Scientist: How does a small helical protein grip a sheet where greasy side chains lie among charged ones? The target is an exosome protein from a Methanomassiliicoccales archaeon, and the design is a 78-residue minibinder.

Target sequence: MSLHYLAFRTLVHATESEEKVFEVMRFVTSLEELSRTEVQGHHGNAIVILEGEIKKSREIDGFFNRMDREALEEIIKSLDQRVDENCHIYFRLDKQEAYQGRIVLAGHEDFIQVRGNVKSYPKRRDSAMGSIREYLDSFIKNH

Starting binder: SEEERREIFRRFIKFIKEKKKRGDRIDRKEVRSILSGMGMDEEEWRIFDALFRALEKGKISLSQFREYLALLLGLDFV

Predicted complex (target, then binder):
């Protein structure tokens, strides 16, 4: 298991139902509860951020098992663009596809942001790249 | 480009950190000047204003502000 955690964030736009976005986030994360931050917008329009974090290896494995195969393959192919010097991996999930029960990468705006903290020995980007590639490859093999 | 947008974001966050460290008041004209090249539409500016006001009132931390602003702007967080 190559990740310490996955953190999920999304904005609830003024035109969206917060209840529906909440359910989408629960679907994606498998969490019962989420963190909610509300900031006051102009003319009574609240800006809501929903956040969740999963830390248990079974939950993290479960997320990648549910991810669409093509999305997972794309993450692996583009890892060089997704892993930073602090050993974090980033990707974005399509919120509209998540409404339909699919966990796929976002192509445009209206996304759920995901950040993972990669276990790395030593703690360097090149070690993290190898670790996360091996981990993600294991889910492709098990399709 | 996304790299240009990331550079503007980094400059803005650095500006905010330095102002807060010194206890200086933050001029909204300077904020708009730094972010002018970001290409934000009216909706994005409205959300930015709400986040910035929440930061000023201490309702969200600088760390939260940075993360939420990156989310608004569609930028990867570093």
């Amino acid at each position: 298991m190559s990740l310490h955690y996955l953190a999920f964030r999304t904005l609830v736009h003024a035109t969206e139902s917060e209840e529906k976005v909440f359910e989408v986030m629960r679907f994606v994360t498998s969490l019962e509860e989420l963190s909610r931050t509300e900031v006051q917008g102009h003319h009574g329009n609240a800006i809501v951020i929903l956040e969740g974090e999963i830390k248990k290896s079974r939950e993290i494995d479960g997320f990648f098992n549910r991810m669409d195969r093509e999305a997972l393959e794309e993450i692996i192919k583009s890892l060089d663009q997704r892993v930073d010097e602090n050993c974090h991996i980033y990707f974005r999930l399509d919120k509209q596809e998540a409404y339909q029960g699919r966990i796929v990468l976002a192509g445009h705006e209206d996304f759920i942001q995901v950040r993972g903290n990669v276990k790395s020995y030593p703690k360097r980007r090149d070690s993290a790249m190898g670790s996360i590639r091996e981990y993600l490859d294991s889910f492709i093999k098990n399709h | 480009s996304e790299e240009e947008r990331r550079e503007i974001f980094r400059r803005f966050i650095k500006f905010i950190k330095e102002k807060k460290k010194r206890g200086d008041r933050i001029d909204r004209k300077e904020v708009r000047s730094i972010l002018s090249g970001m290409g934000m539409d009216e909706e994005e500016w409205r959300i930015f204003d709400a986040l910035f006001r929440a930061l000023e009132k201490g309702k969200i931390s600088l760390s939260q502000f940075r993360e939420y602003l990156a989310l608004l702007l569609g930028l990867d967080f570093v």

Colleague: It has to cover the nonpolar surface while giving buried polar groups a partner. Here its third and fourth helices and its tail meet the target's strands and nearby loops. All the structures and binding outcomes come from computation, not measurement.

Scientist: Does the E44L/I60M/E67Y/L71Y mutant retain, exceed or fall short of the starting design's binding?

Colleague: It is predicted to fall far short. Binder E67 forms salt bridges with target R9 and R115, and binder L71 rests against target R9, T10, L11 and F111. Tyrosines remove that charge and may crowd the site, but with four replacements and no reliable placement of the mutant, the cause stays open.

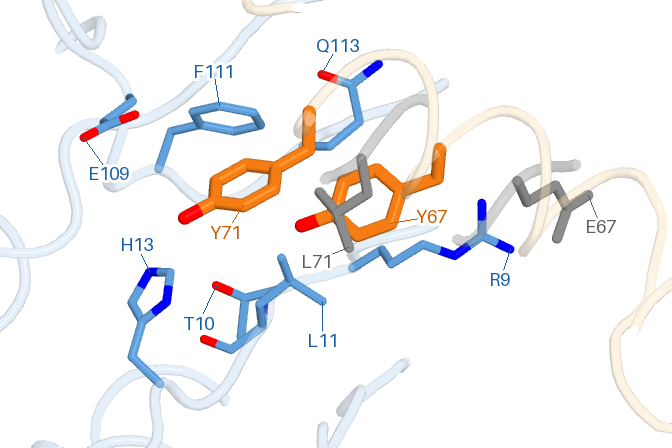
L71Y and E67Y near target R9, L11 and F111, with old side chains gray, new ones orange and target residues blue. Here and below, any dashes link polar atoms that lie close in one sampled model; only those that persist from model to model count as bonds in the text.

Scientist: Does binding drop with G74Q?

Colleague: No, predicted binding climbs, and this becomes the current lead. Binder Q74, in the tail, keeps glycine's backbone hydrogen bond to target R92 and adds a side chain against target F111. Binder L71 also gains contact with target Q113. The extra packing probably outweighs the loss of binder L75's backbone hydrogen bond to Q113.

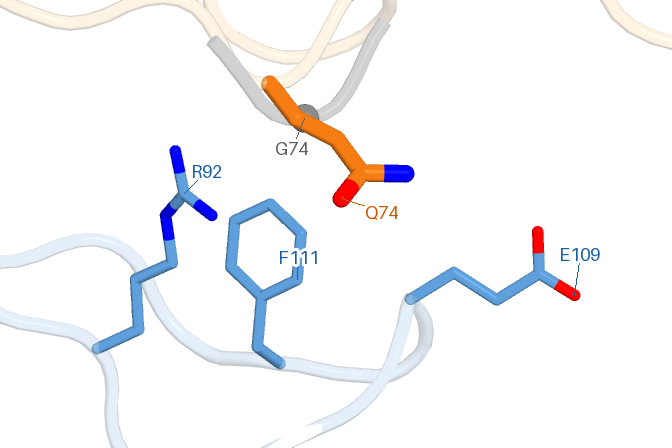
G74Q beside target R92, E109 and F111.

Scientist: Is A50Q an upgrade?

Colleague: No, a predicted downgrade. Binder A50, in the third helix, only grazes the target. Glutamine hydrogen bonds to the backbone of target V39, Q40 and N45 and leans on target G41 and I47. These added contacts don't explain the decline.

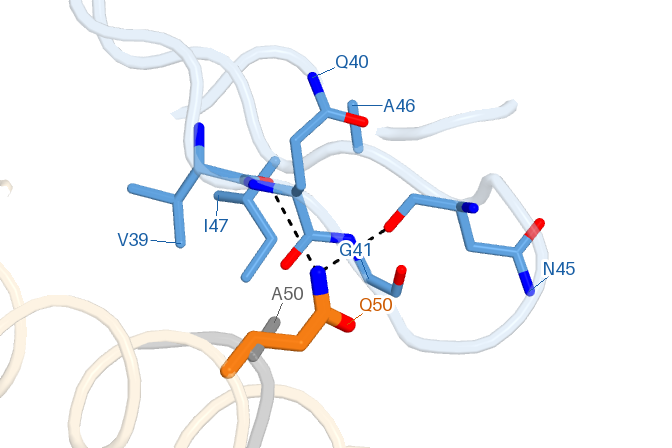
A50Q among target V39, Q40, G41, N45 and I47.

Scientist: Does L71K raise, lower or preserve binding?

Colleague: It lowers predicted binding sharply, and no convincing complex emerges. Binder L71, in the fourth helix, nestles among target R9, T10, L11, F111 and Q113. Lysine would presumably bury a positive charge there, next to an arginine.

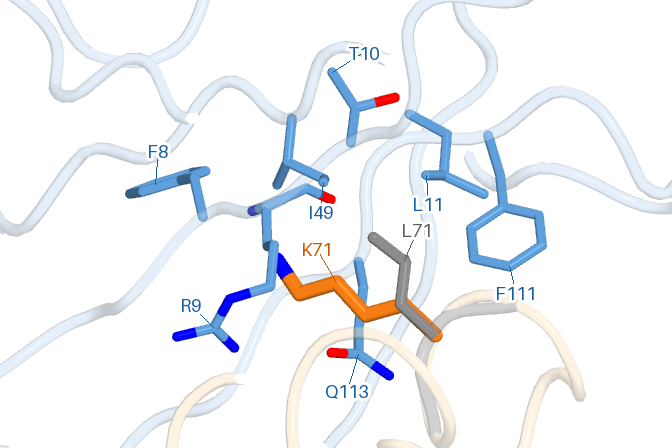
L71K laid onto the earlier design's pose, with target R9, L11, F111 and Q113.

Scientist: Does R53Y/A54V/Y68V/L71E leave binding intact?

Colleague: No, it badly impairs modelled binding. In the current lead, binder R53 hydrogen bonds to target H42, binder A54 touches target V39, and binder Y68 hydrogen bonds to target T37 and E51. Valine cannot make tyrosine's bonds, and glutamate brings charge to leucine's largely nonpolar seat. The mutant's position is uncertain, and no single replacement can be blamed.

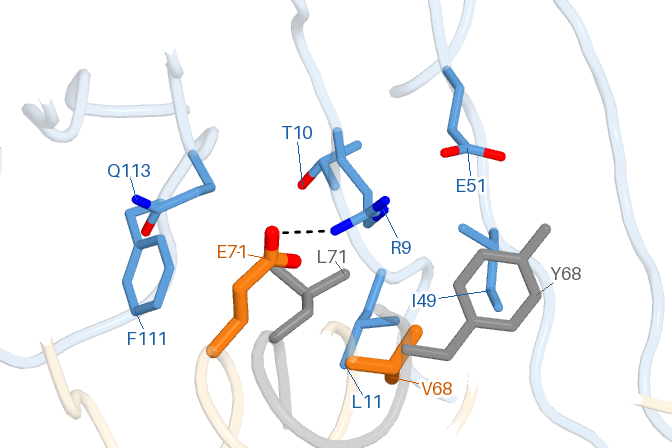
L71E and Y68V with target R9, L11, I49, E51 and F111.

Scientist: How does L72I compare with the current lead in affinity?

Colleague: It is predicted to match it closely, so leucine stays. Both side chains touch target L11, which suggests that this contact tolerates a change in branching.

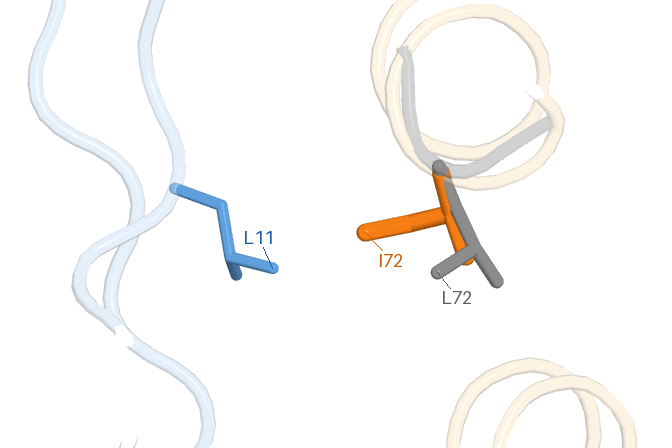
L72I next to target L11.

Scientist: Does Y68I retain, exceed or fall short of the current lead's binding?

Colleague: It falls far short in the prediction, with no dependable bound arrangement. Binder Y68 lies across target R9, T37, I49 and E51, hydrogen bonding to T37 and E51. Isoleucine is shorter and has no hydroxyl, so it probably cannot serve this partly polar patch.

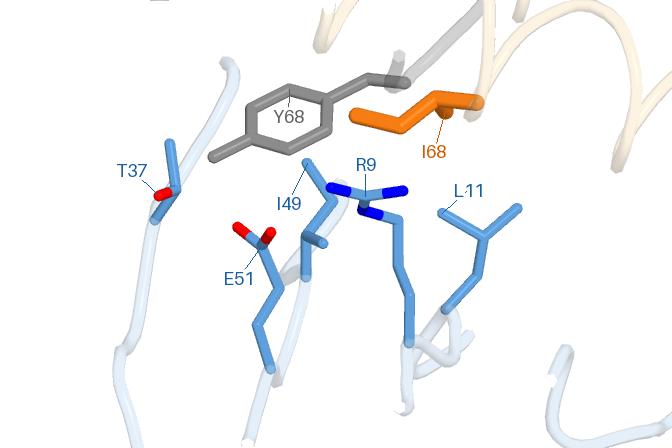
Y68I with target R9, T37, I49 and E51.

Scientist: Judge L71M: does binding drop?

Colleague: No, it is expected to climb, and M71 joins Q74 in the current lead. Methionine meets the same target residues as leucine: R9, T10, L11, F111 and Q113. The contacts alone don't explain the gain, though a flexible, unbranched, uncharged chain may fit among them more comfortably.

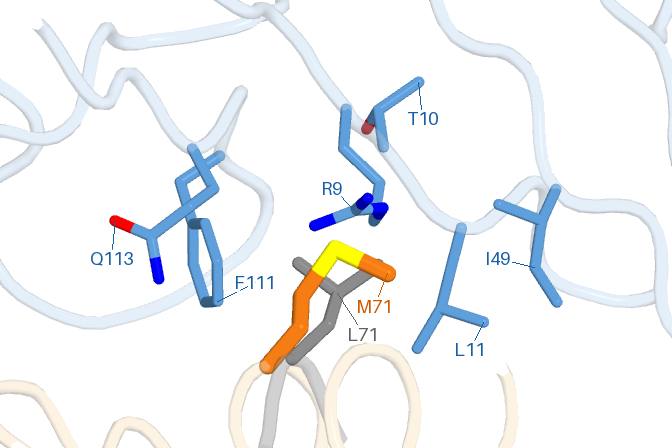
L71M among target R9, T10, L11, F111 and Q113.

Scientist: Is I47E/R53I/Y68F/F77K an upgrade?

Colleague: No, a large computed downgrade. Binder F68 keeps the ring's packing but loses the hydrogen bonds to target T37 and E51. Binder I53 cannot hydrogen bond to target H42, and binder E67 loses its salt bridge to target R115. New hydrogen bonds, from binder E47 to target H13 and from binder K77 to the backbone of target Q81, apparently don't compensate.

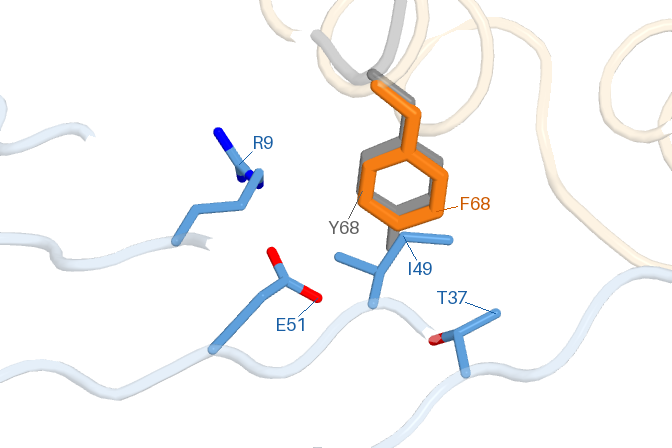
Y68F facing target R9, T37, I49 and E51.

Scientist: Does I16V/Y68F/L73F/Q74G raise, lower or preserve binding?

Colleague: It lowers predicted binding greatly. Binder positions 16 and 73 have no lasting contact with the target before or after. F68 again lacks tyrosine's hydrogen bonds, while G74 gives up glutamine's packing against target F111 and its hydrogen bond to the backbone of target H108. Either loss could contribute.

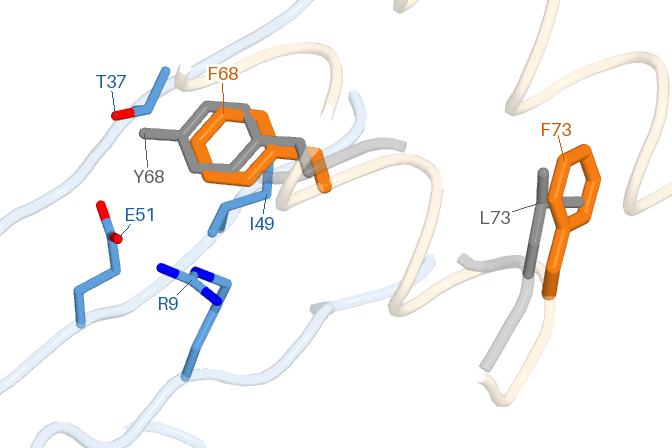
Y68F and L73F, shown with target R9, T37, I49 and E51.

Scientist: Does R53N leave binding intact?

Colleague: No, it severely impairs modelled binding. Binder R53 lies against target H42 and hydrogen bonds to it, whereas asparagine seems too short to reach. In the tail, binder F77 also loses contact with target R82, V83 and D84, so the effect may extend beyond one site.

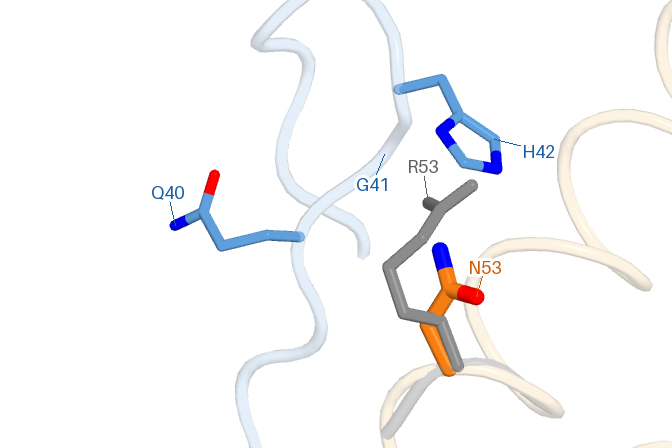
R53N near target Q40, G41 and H42.

Scientist: How does Y68F alone compare with the current lead?

Colleague: Its predicted affinity falls far short. The ring still covers target R9, T37, I49 and E51, but the hydrogen bonds to T37 and E51 vanish. Meanwhile, target Q113 trades packing with binder M71 for a hydrogen bond with binder D76. Only the hydroxyl is removed, so its bonds look critical, and its absence may be enough to explain both combined mutants carrying F68.

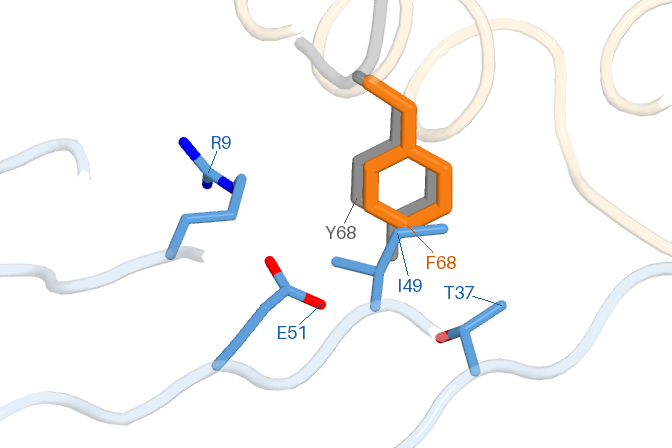
Y68F beside target R9, T37, I49 and E51.

Scientist: Does A50K retain, exceed or fall short of the current lead's binding?

Colleague: It is computed to fall far short. Where alanine makes only glancing contact, lysine presses on target G41 and I47 and hydrogen bonds to the backbone of target N45. As with glutamine, the added contacts don't account for the result. Perhaps a long side chain here keeps the helix from seating well.

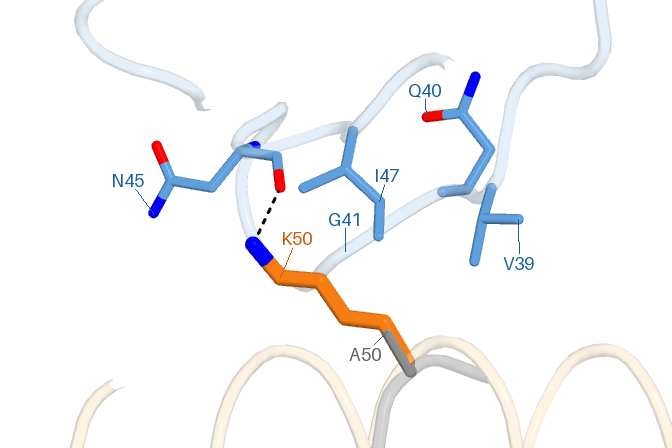
A50K near target G41, N45 and I47.

Scientist: Does binding drop with R53Q/Q74D/D76Q/F77L?

Colleague: Yes, predicted binding drops a long way. Binder Q53 loses arginine's hold on target H42. Binder Q76 gives up the salt bridge to target R92 and the packing against target Y90, and binder L77 keeps only Y90 of phenylalanine's partners. Binder D74 forms its own salt bridge to target R92 and hydrogen bonds to target H108, but no longer covers target F111. The losses seem to outweigh the new contacts, though no one replacement can be singled out.

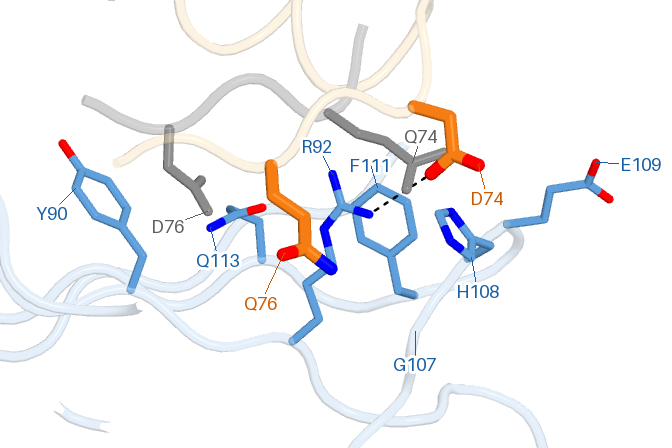
Q74D and D76Q with target Y90, R92, G107, H108 and F111.

Scientist: Is E43H/R46D/L51F/F77G an upgrade?

Colleague: Yes, a predicted upgrade, and all four replacements enter the current lead. Binder L51 merely brushes target V39 and I49, while phenylalanine settles against both and against target L11. Binder G77 gives up phenylalanine's packing but makes a backbone hydrogen bond to target Y90, and binder Q74 gains packing against target R92. Binder H43 skims target H13, and binder D46 makes no stable contact. Fuller coverage of the nonpolar patch is a plausible cause, but no mutant isolates it.

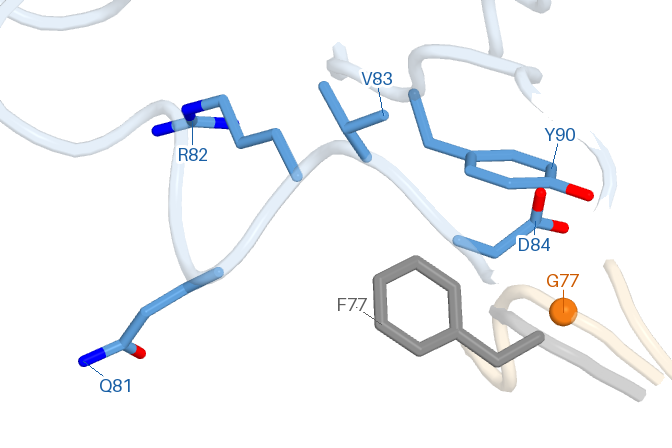
F77G with target Q81, R82, V83, D84 and Y90.

Scientist: Does F51W/R53H/L72M/G77P raise, lower or preserve binding?

Colleague: It lowers predicted binding steeply. Binder W51 loses target L11, binder H53 loses arginine's now faint contacts, and M72 changes little. Binder P77, which has no backbone NH, touches target Y90 without glycine's hydrogen bond. The binder shifts, gaining contacts at target G41 and N45, while its A54 leaves target V39 and its Y68 loses the bond to target T37. Tryptophan's bulk or proline's rigidity could be responsible.

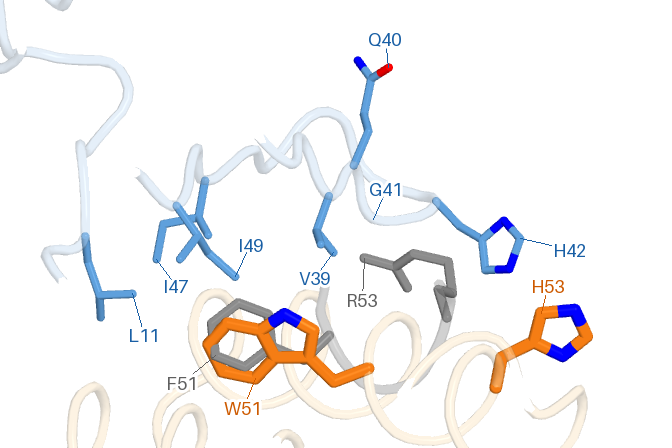
F51W and R53H with target L11, V39, H42 and I49.

Scientist: Which design comes out best overall?

Colleague: The one carrying E43H/R46D/L51F/L71M/G74Q/F77G. It is predicted to bind far better than the start, with a confidently modelled interface.

Final binder: SEEERREIFRRFIKFIKEKKKRGDRIDRKEVRSILSGMGMDEHEWDIFDAFFRALEKGKISLSQFREYLAMLLQLDGV

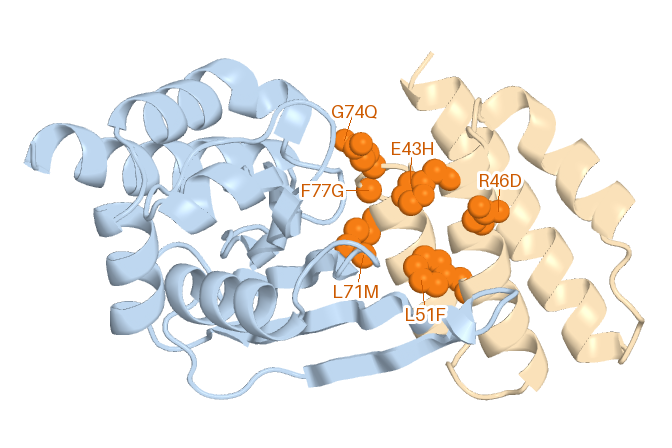
The whole final complex, with the target pale blue, the binder pale orange and side chains that differ from the start as orange spheres.

Scientist: What does this target want from a binder?

Colleague: On the binder's fourth helix, the predictions favor tyrosine at 68, with its ring over target I49 and its hydroxyl bonded to target T37 and E51. They favor a flexible nonpolar residue at 71, methionine over leucine, against target L11 and F111. Binder E67 pairs with target R9 and R115, though it is never changed alone, and position 72 accepts leucine or isoleucine.

On the third helix, the favored design lays I47, F51 and A54 over the nonpolar patch of target L11, V39, I47 and I49, and keeps binder position 50 small. Arginine at 53 is preferred to asparagine, although its contact with target H42 is faint in the final design. In the tail, binder Q74 reaches target R92, H108 and F111, binder D76 pairs with target R92, and the backbone of binder G77 bonds to target Y90. F51 and G77 have support only as part of a group.

The predictions argue against removing the hydroxyl at binder position 68, putting a charge at 71, or lengthening 50 to glutamine or lysine, even though those longer side chains add hydrogen bonds.